User: How can a small helical binder cover a greasy patch on a target's helices while also suiting the charged side chains and exposed backbone around it? The target is from the Haemophilus NAD-dependent DNA ligase LigA.

Target sequence: MGEATALNLANHFKTLDALKDANLEELQQVPDVGEVVANRIFIFWREAHNVAVVEDLIAQGVHWETVEVKEASENLFKDKTVVLTGTLTQMGRNEAKALLQQLGAKVSGSVSSKTDFVIAGDAAGSKLAKAQELNITVLTEEEFLAQITR

Starting minibinder: SEKLKKIFELLWELVKNEIESYKAAFKAAGDDDEDEEELDEIEDEARDALEEILKKAPDGRFLLAFLVFLIGGGIDPREYLRLIRRFAKRAQ

The predicted pose of the binder on its target:
């Protein structure tokens, strides 16, 4: 199974619970997933040891960023211009950018009068100062996470 | 780093079990000693690639896709290693 197929499965099912509960027909609806790959995935979840390994990974804080963030109509960021600044501690910068784009936001590298939100991590510098000067709403990383999760 | 070490051990268990399955299949098919040595090298290189992935602290969507890849397995051990290395190159 290639990387593209793995991404297609992840995007289609969105959560490990959905993948675990999928039948062979549902698995094969995913592009490039044939009977062999579908059977391997199906059998994986039928062994208690395999389930325990995955549950331990989740307990260690491996984040499963599903596409089940708030719908575009339910979030603050749709059609908004957002700037990320500083060091994020709970997710990667590219991850945060991808989530914002998925919610319908435009992620920009610089703060301007058109900026609607600044998300400030640790050691935020001149971009935070400029956001405060322009009266732009500033969210902490924790506040951002709270706005995007159900 | 203790948390990261534990995550590595869990992911390595999945990778190692898949490689051991390939080794067993090759032995049953009567393949020669050169294939077994290559599989040992593949195992060592897969371990290094997994360490590289985790050192880069990839995002959760990447890790989900990587876990789905591990669950689905590969067709043959060389392709499996190649794909793990591709994941390592694309980790942040």
């Amino acid at each position: 199974m290639g990387e593209a197929t793995a991404l297609n499965l992840a995007n289609h099912f969105k959560t490990l619970d959905a993948l675990k509960d999928a039948n062979l027909e549902e698995l094969q609806q995913v592009p490039d997933v044939g009977e062999v790959v579908a059977n391997r995935i199906f059998i994986f979840w039928r062994e208690a040891h395999n389930v325990a390994v995955v549950e331990d990974l989740i307990a260690q804080g491996v984040h499963w960023e599903t596409v089940e963030v708030k719908e575009a109509s339910e979030n603050l960021f749709k059609d908004k211009t957002v700037v990320l600044t500083g060091t994020l501690t709970q997710m990667g910068r590219n991850e945060a950018k991808a989530l914002l784009q998925q919610l319908g936001a435009k992620v920009s590298g610089s703060v301007s009068s058109k900026t609607d939100f600044v998300i400030a991590g640790d050691a935020a510098g001149s971009k935070l100062a400029k956001a405060q000067e322009l009266n732009i709403t500033v969210l902490t990383e924790e506040e951002f996470l709270a706005q995007i999760t159900r | 780093s203790e948390k990261l070490k534990k995550i590595f051990e869990l992911l390595w268990e999945l990778v190692k079990n898949e490689i051991e399955s390939y080794k067993a299949a090759f032995k049953a098919a009567g393949d020669d000693d050169e294939d077994e040595e290559e599989l040992d090298e593949i195992e060592d290189e897969a371990r290094d690639a997994l360490e590289e992935i985790l050192k880069k602290a990839p995002d959760g969507r990447f890790l989900l896709a990587f876990l789905v890849f591990l669950i689905g397995g590969g067709i043959d051990p060389r392709e499996y290693l190649r794909l793990i290395r591709r994941f390592a190159k694309r980790a942040q």

Reply: Binder helices 1 and 3 meet the patch, including target Phe44, Val53 and Leu57, while helix 4 lies by target Glu3. All structures and binding effects here are computed, not measured.

User: What does Glu18Leu do to the starting binder?

Reply: Glu18, in helix 1, forms a salt bridge with target Arg40. With leucine, predicted binding is weaker, and no reliable pose emerges. Losing the charge pair is the likely cost.

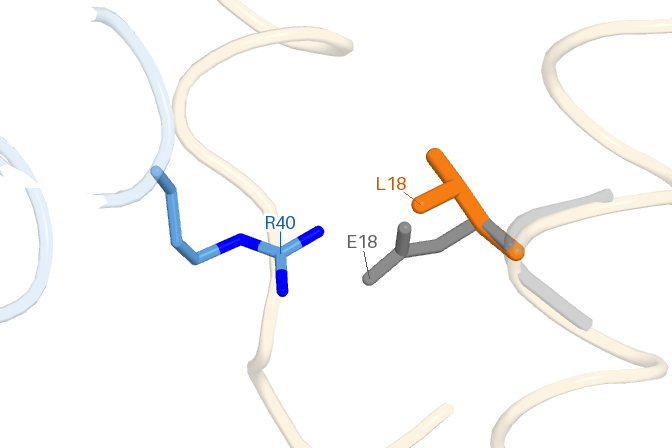
Glu18Leu is overlaid on the earlier pose near target Arg40, with the old side chain gray, the new one orange and target residues blue. Each close-up shows one of several predicted models, with close polar atoms joined by dashes; the text follows the consensus of the predictions, so the two can differ.

User: What about Gly73Trp?

Reply: Gly73, in the loop after helix 3, makes a backbone-to-backbone hydrogen bond with target Met1. Predicted binding becomes much weaker. The variant cannot be placed with confidence; perhaps this turn needs glycine's flexibility or lacks room for an indole ring.

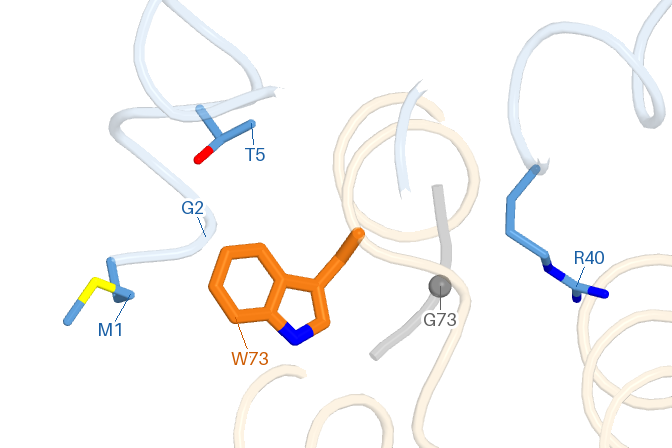
Gly73Trp is shown with target Met1, Gly2, Thr5 and Arg40.

User: And Leu83Thr?

Reply: Leu83, in helix 4, only grazes target Met1, Gly2 and Glu3. Predicted binding is much stronger, making this variant the running best. Thr83 settles against target Gly2 and Glu3, suggesting that a smaller, more polar side chain suits this polar edge. Elsewhere, binder Leu64 reaches target Lys14 and the Gly74 backbone hydrogen-bonds to target Arg40, though binder Lys3 loses its hydrogen bond to target Gln60.

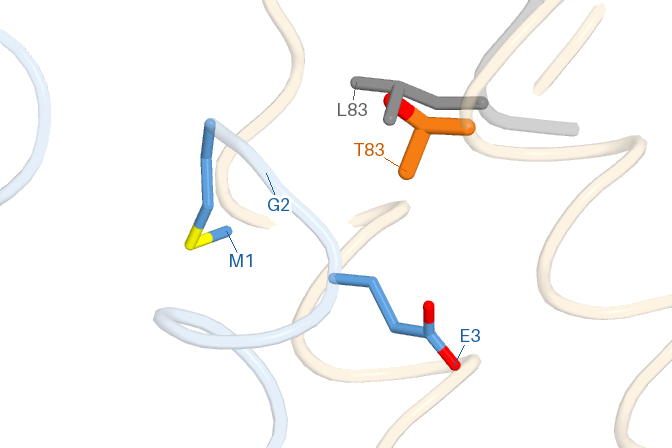
Leu83Thr is shown beside target Met1, Gly2 and Glu3.

User: With Thr83 kept, what comes of Glu13Arg/Ile71Met?

Reply: Glu13, in helix 1, touches and hydrogen-bonds to target His49, while Ile71, in helix 3, rests on target Ile41, Phe44 and Trp45. The pair gives stronger predicted binding and joins the running best. Arg13 lies against target Val53 instead. Met71 keeps isoleucine's partners and adds target Leu19, while binder Leu67 leaves target Leu16. Flexible methionine may reach further into the hydrophobic patch, but neither mutation can be credited alone.

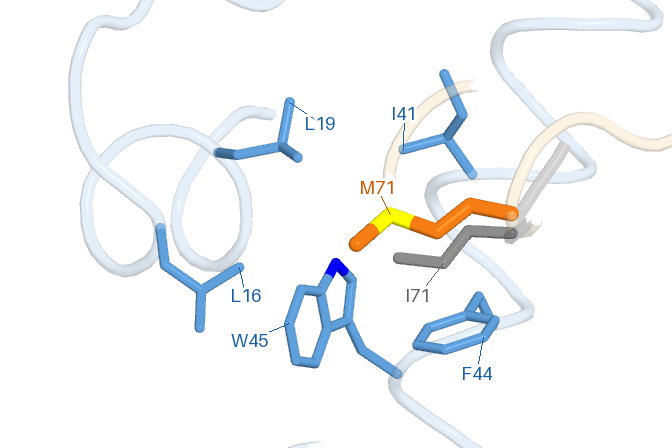
Ile71Met is shown in the new pose among target Leu16, Leu19, Ile41, Phe44 and Trp45.

User: How does Glu18Arg/Arg90Ser compare with that?

Reply: Glu18 pairs with target Arg40. Arg90, in helix 4, forms a salt bridge with target Glu3 and touches target Leu7. Predicted binding comes out weaker. Arg18 puts a positive charge near Arg40, and Ser90 offers Glu3 only a hydrogen bond. Either lost salt bridge could contribute.

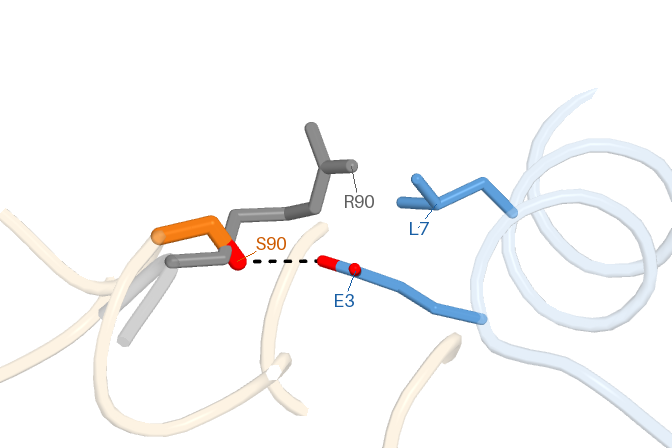
Arg90Ser is shown with target Glu3 and Leu7.

User: What happens with Ala65Met?

Reply: Ala65, in helix 3, sits against target Leu7. The mutation leaves predicted binding weaker. Met65 still touches only Leu7. Binder Leu63 gains target Val62, but binder Leu64 and Val68 lose target Thr15 and Met1, respectively, so the extra bulk may nudge the helix out of place.

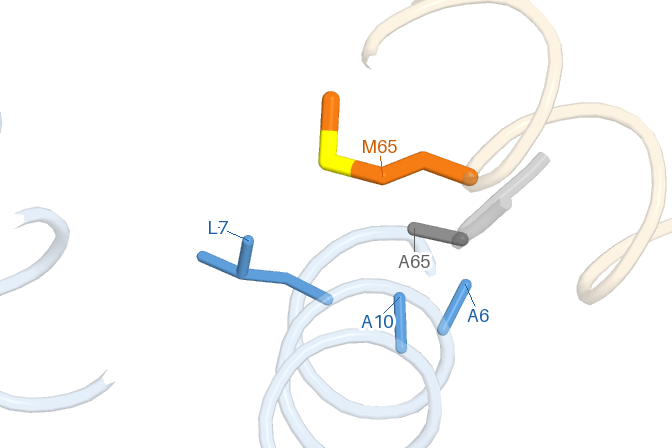
Ala65Met is shown near target Ala6, Leu7 and Ala10.

User: And Gly73Arg?

Reply: Gly73 still holds its backbone hydrogen bond to target Met1. Predicted binding is weaker with arginine. Its backbone bonds to target Arg40 instead, binder Glu18 loses its salt bridge, and binder Phe69 leaves Met1. As with tryptophan, a large side chain probably disturbs the turn.

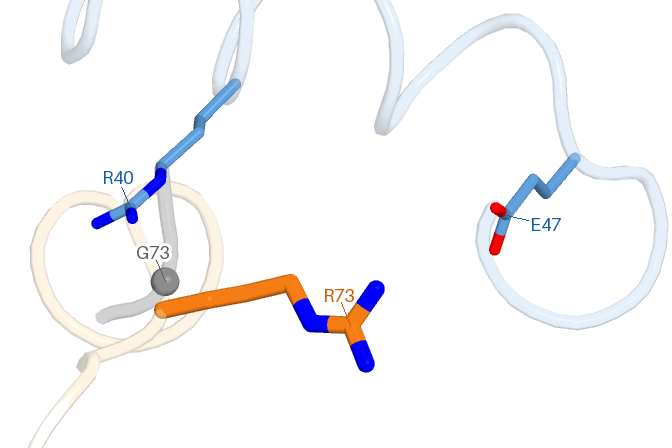
Gly73Arg is shown with target Arg40 and Glu47.

User: What does Ile7Trp/Leu10Phe do?

Reply: Both lie in helix 1, Ile7 against target Leu57, Gln60 and Val62, and Leu10 against target Val53, Asp56 and Leu57. Far weaker predicted binding follows. Trp7 meets target Leu57, Val62 and Trp64, and Phe10 meets target Phe44, Val53, Val54 and Leu57. However, the binder shifts, and its Lys6 and Leu14 lose target Gln60 and Val53, respectively. Together the rings may be too bulky for the original fit.

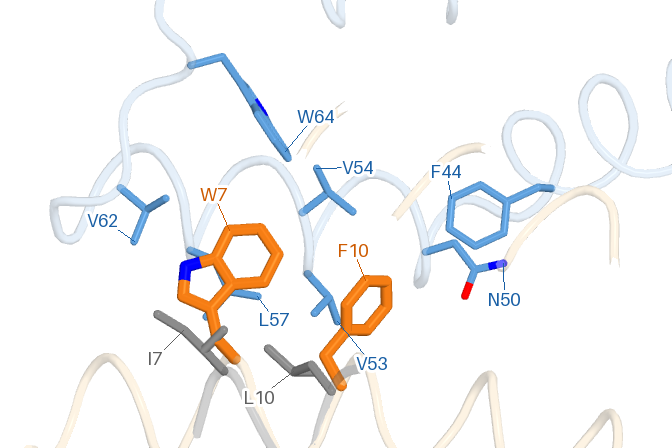
Ile7Trp/Leu10Phe is shown in the new pose with target Phe44, Val53, Leu57, Val62 and Trp64.

User: How about Arg86Glu/Phe87Val?

Reply: In helix 4, Arg86 just brushes target Glu3, while Phe87 leans on it. Predicted binding is much weaker, with no dependable pose. Glutamate might repel Glu3 and valine might cover it poorly, but these effects cannot be separated.

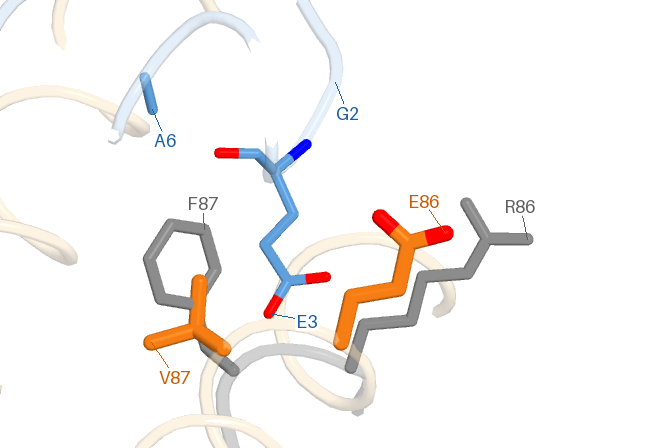
Arg86Glu/Phe87Val is overlaid on the earlier pose by target Gly2, Glu3 and Ala6.

User: And Leu14Tyr/Met71Tyr?

Reply: Leu14, in helix 1, contacts target Phe44 and Val53, and Met71 contacts target Leu19, Ile41, Phe44 and Trp45. Here predicted binding turns far weaker. The pose is uncertain, but two rigid rings with hydroxyl groups could crowd the nonpolar surface around Phe44.

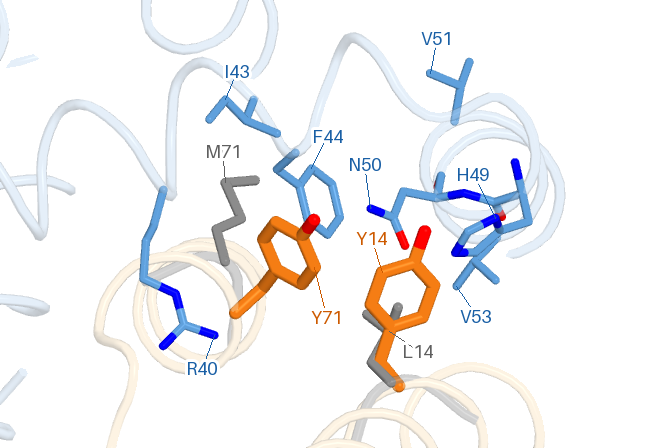
Leu14Tyr/Met71Tyr is overlaid on the earlier pose near target Arg40, Phe44, His49 and Val53.

User: What is the effect of Phe69Asn?

Reply: Phe69, in helix 3, lies against target Met1. Asparagine makes predicted binding much weaker and yields no trustworthy pose. A short polar amide is probably a poor replacement for a ring beside methionine.

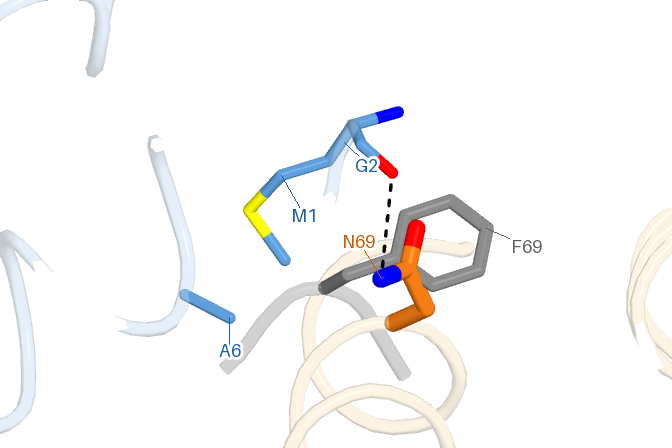
Phe69Asn is shown with target Met1, Gly2 and Ala6.

User: What about Leu10Phe/Asp59Pro?

Reply: Leu10 touches target Val53, Asp56 and Leu57, and loop residue Asp59 sits near the like charge of target Glu95. This pair has weaker predicted binding. Pro59 makes no lasting contact. Phe10 spreads across target Phe44, Val53, Val54, Leu57 and Trp64, but binder Ile7, Leu11 and Leu14 lose target Gln60, Leu57 and Val53, respectively. The ring may displace its neighbours, although proline could also be responsible.

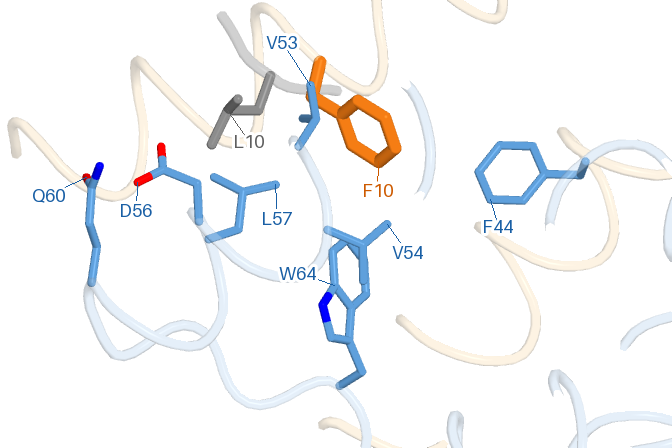
Leu10Phe is shown among target Phe44, Val53, Val54, Asp56, Leu57 and Trp64.

User: And Arg90Ser by itself?

Reply: Arg90 touches target Leu7 and pairs with target Glu3. Predicted binding is weaker with this single mutation. Ser90 hydrogen-bonds to Glu3, which apparently cannot replace arginine's charge and reach.

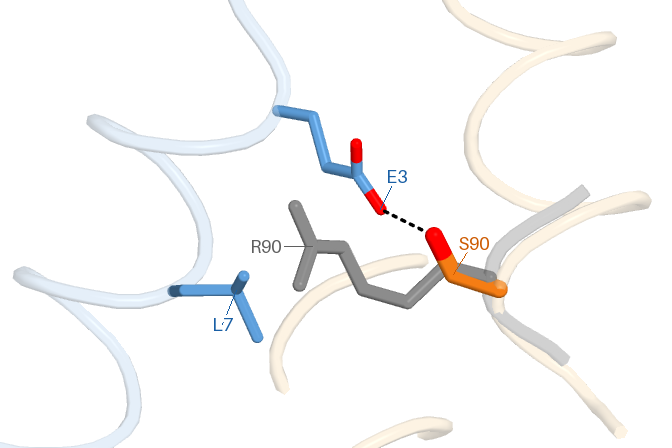
Arg90Ser is shown beside target Glu3 and Leu7.

User: What does Asp59Gln do?

Reply: Asp59 places its negative charge near target Glu95. Predicted binding is essentially unchanged, so the running best keeps aspartate. Gln59 hydrogen-bonds to the backbones of target His63 and Thr89 and touches target His63, Gln90 and Met91. Binder Gly60 also bonds to His63, while binder Arg61 meets target Asn11 and nears positively charged target Lys14. That repulsion might offset the gains, but the contacts do not clearly explain the result.

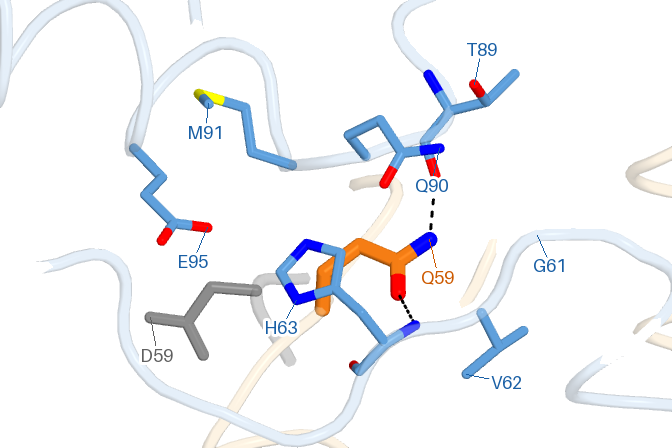
Asp59Gln is shown with target His63, Thr89, Gln90, Met91 and Glu95.

User: And Arg61Pro?

Reply: Arg61, at the start of helix 3, only skims target Ala10, Asn11, Trp64 and Thr66. Proline gives stronger predicted binding and is kept. It rests against target Glu65 and Thr66. Proline often suits a helix's first turn, so it may steady this one while removing a charge that has no partner.

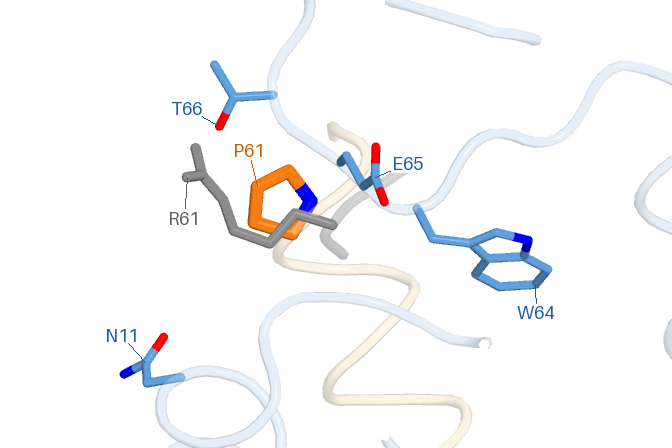
Arg61Pro is shown with target Asn11, Trp64, Glu65 and Thr66.

User: Which design is best overall?

Reply: The one carrying Glu13Arg/Arg61Pro/Ile71Met/Leu83Thr. Its predicted binding is much stronger than the starting binder's, and its interface is modelled with confidence.

Final sequence: SEKLKKIFELLWRLVKNEIESYKAAFKAAGDDDEDEEELDEIEDEARDALEEILKKAPDGPFLLAFLVFLMGGGIDPREYLRTIRRFAKRAQ

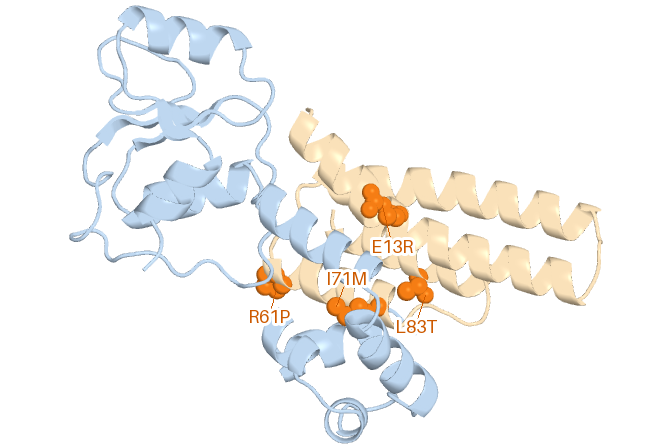
The final complex shows the target in pale blue, the binder in pale orange and the mutated side chains as orange spheres.

User: What does this target want from a binder?

Reply: The predictions favor aliphatic side chains at the centre: binder Ile7, Leu10, Leu11 and Leu14 along the surface around target Val53 and Leu57, with Leu64, Val68 and Met71 from helix 3. Nearby, they favor a small Ala65, an aromatic Phe69 against target Met1, and glycine at binder position 73.

At the rim, they favor opposite charges, with binder Glu18 facing target Arg40 and binder Arg90 facing target Glu3, plus compact Thr83 and Pro61. Support for binder Arg13, Met71, Phe87 and the helix 1 residues at positions 7, 10 and 14 comes only from paired mutations, and Leu11, Leu64 and Val68 are judged by contacts alone.

The predictions argue against crowding the centre with rings, enlarging binder positions 65 or 73, and giving up either salt bridge, even when the new side chain finds contacts of its own.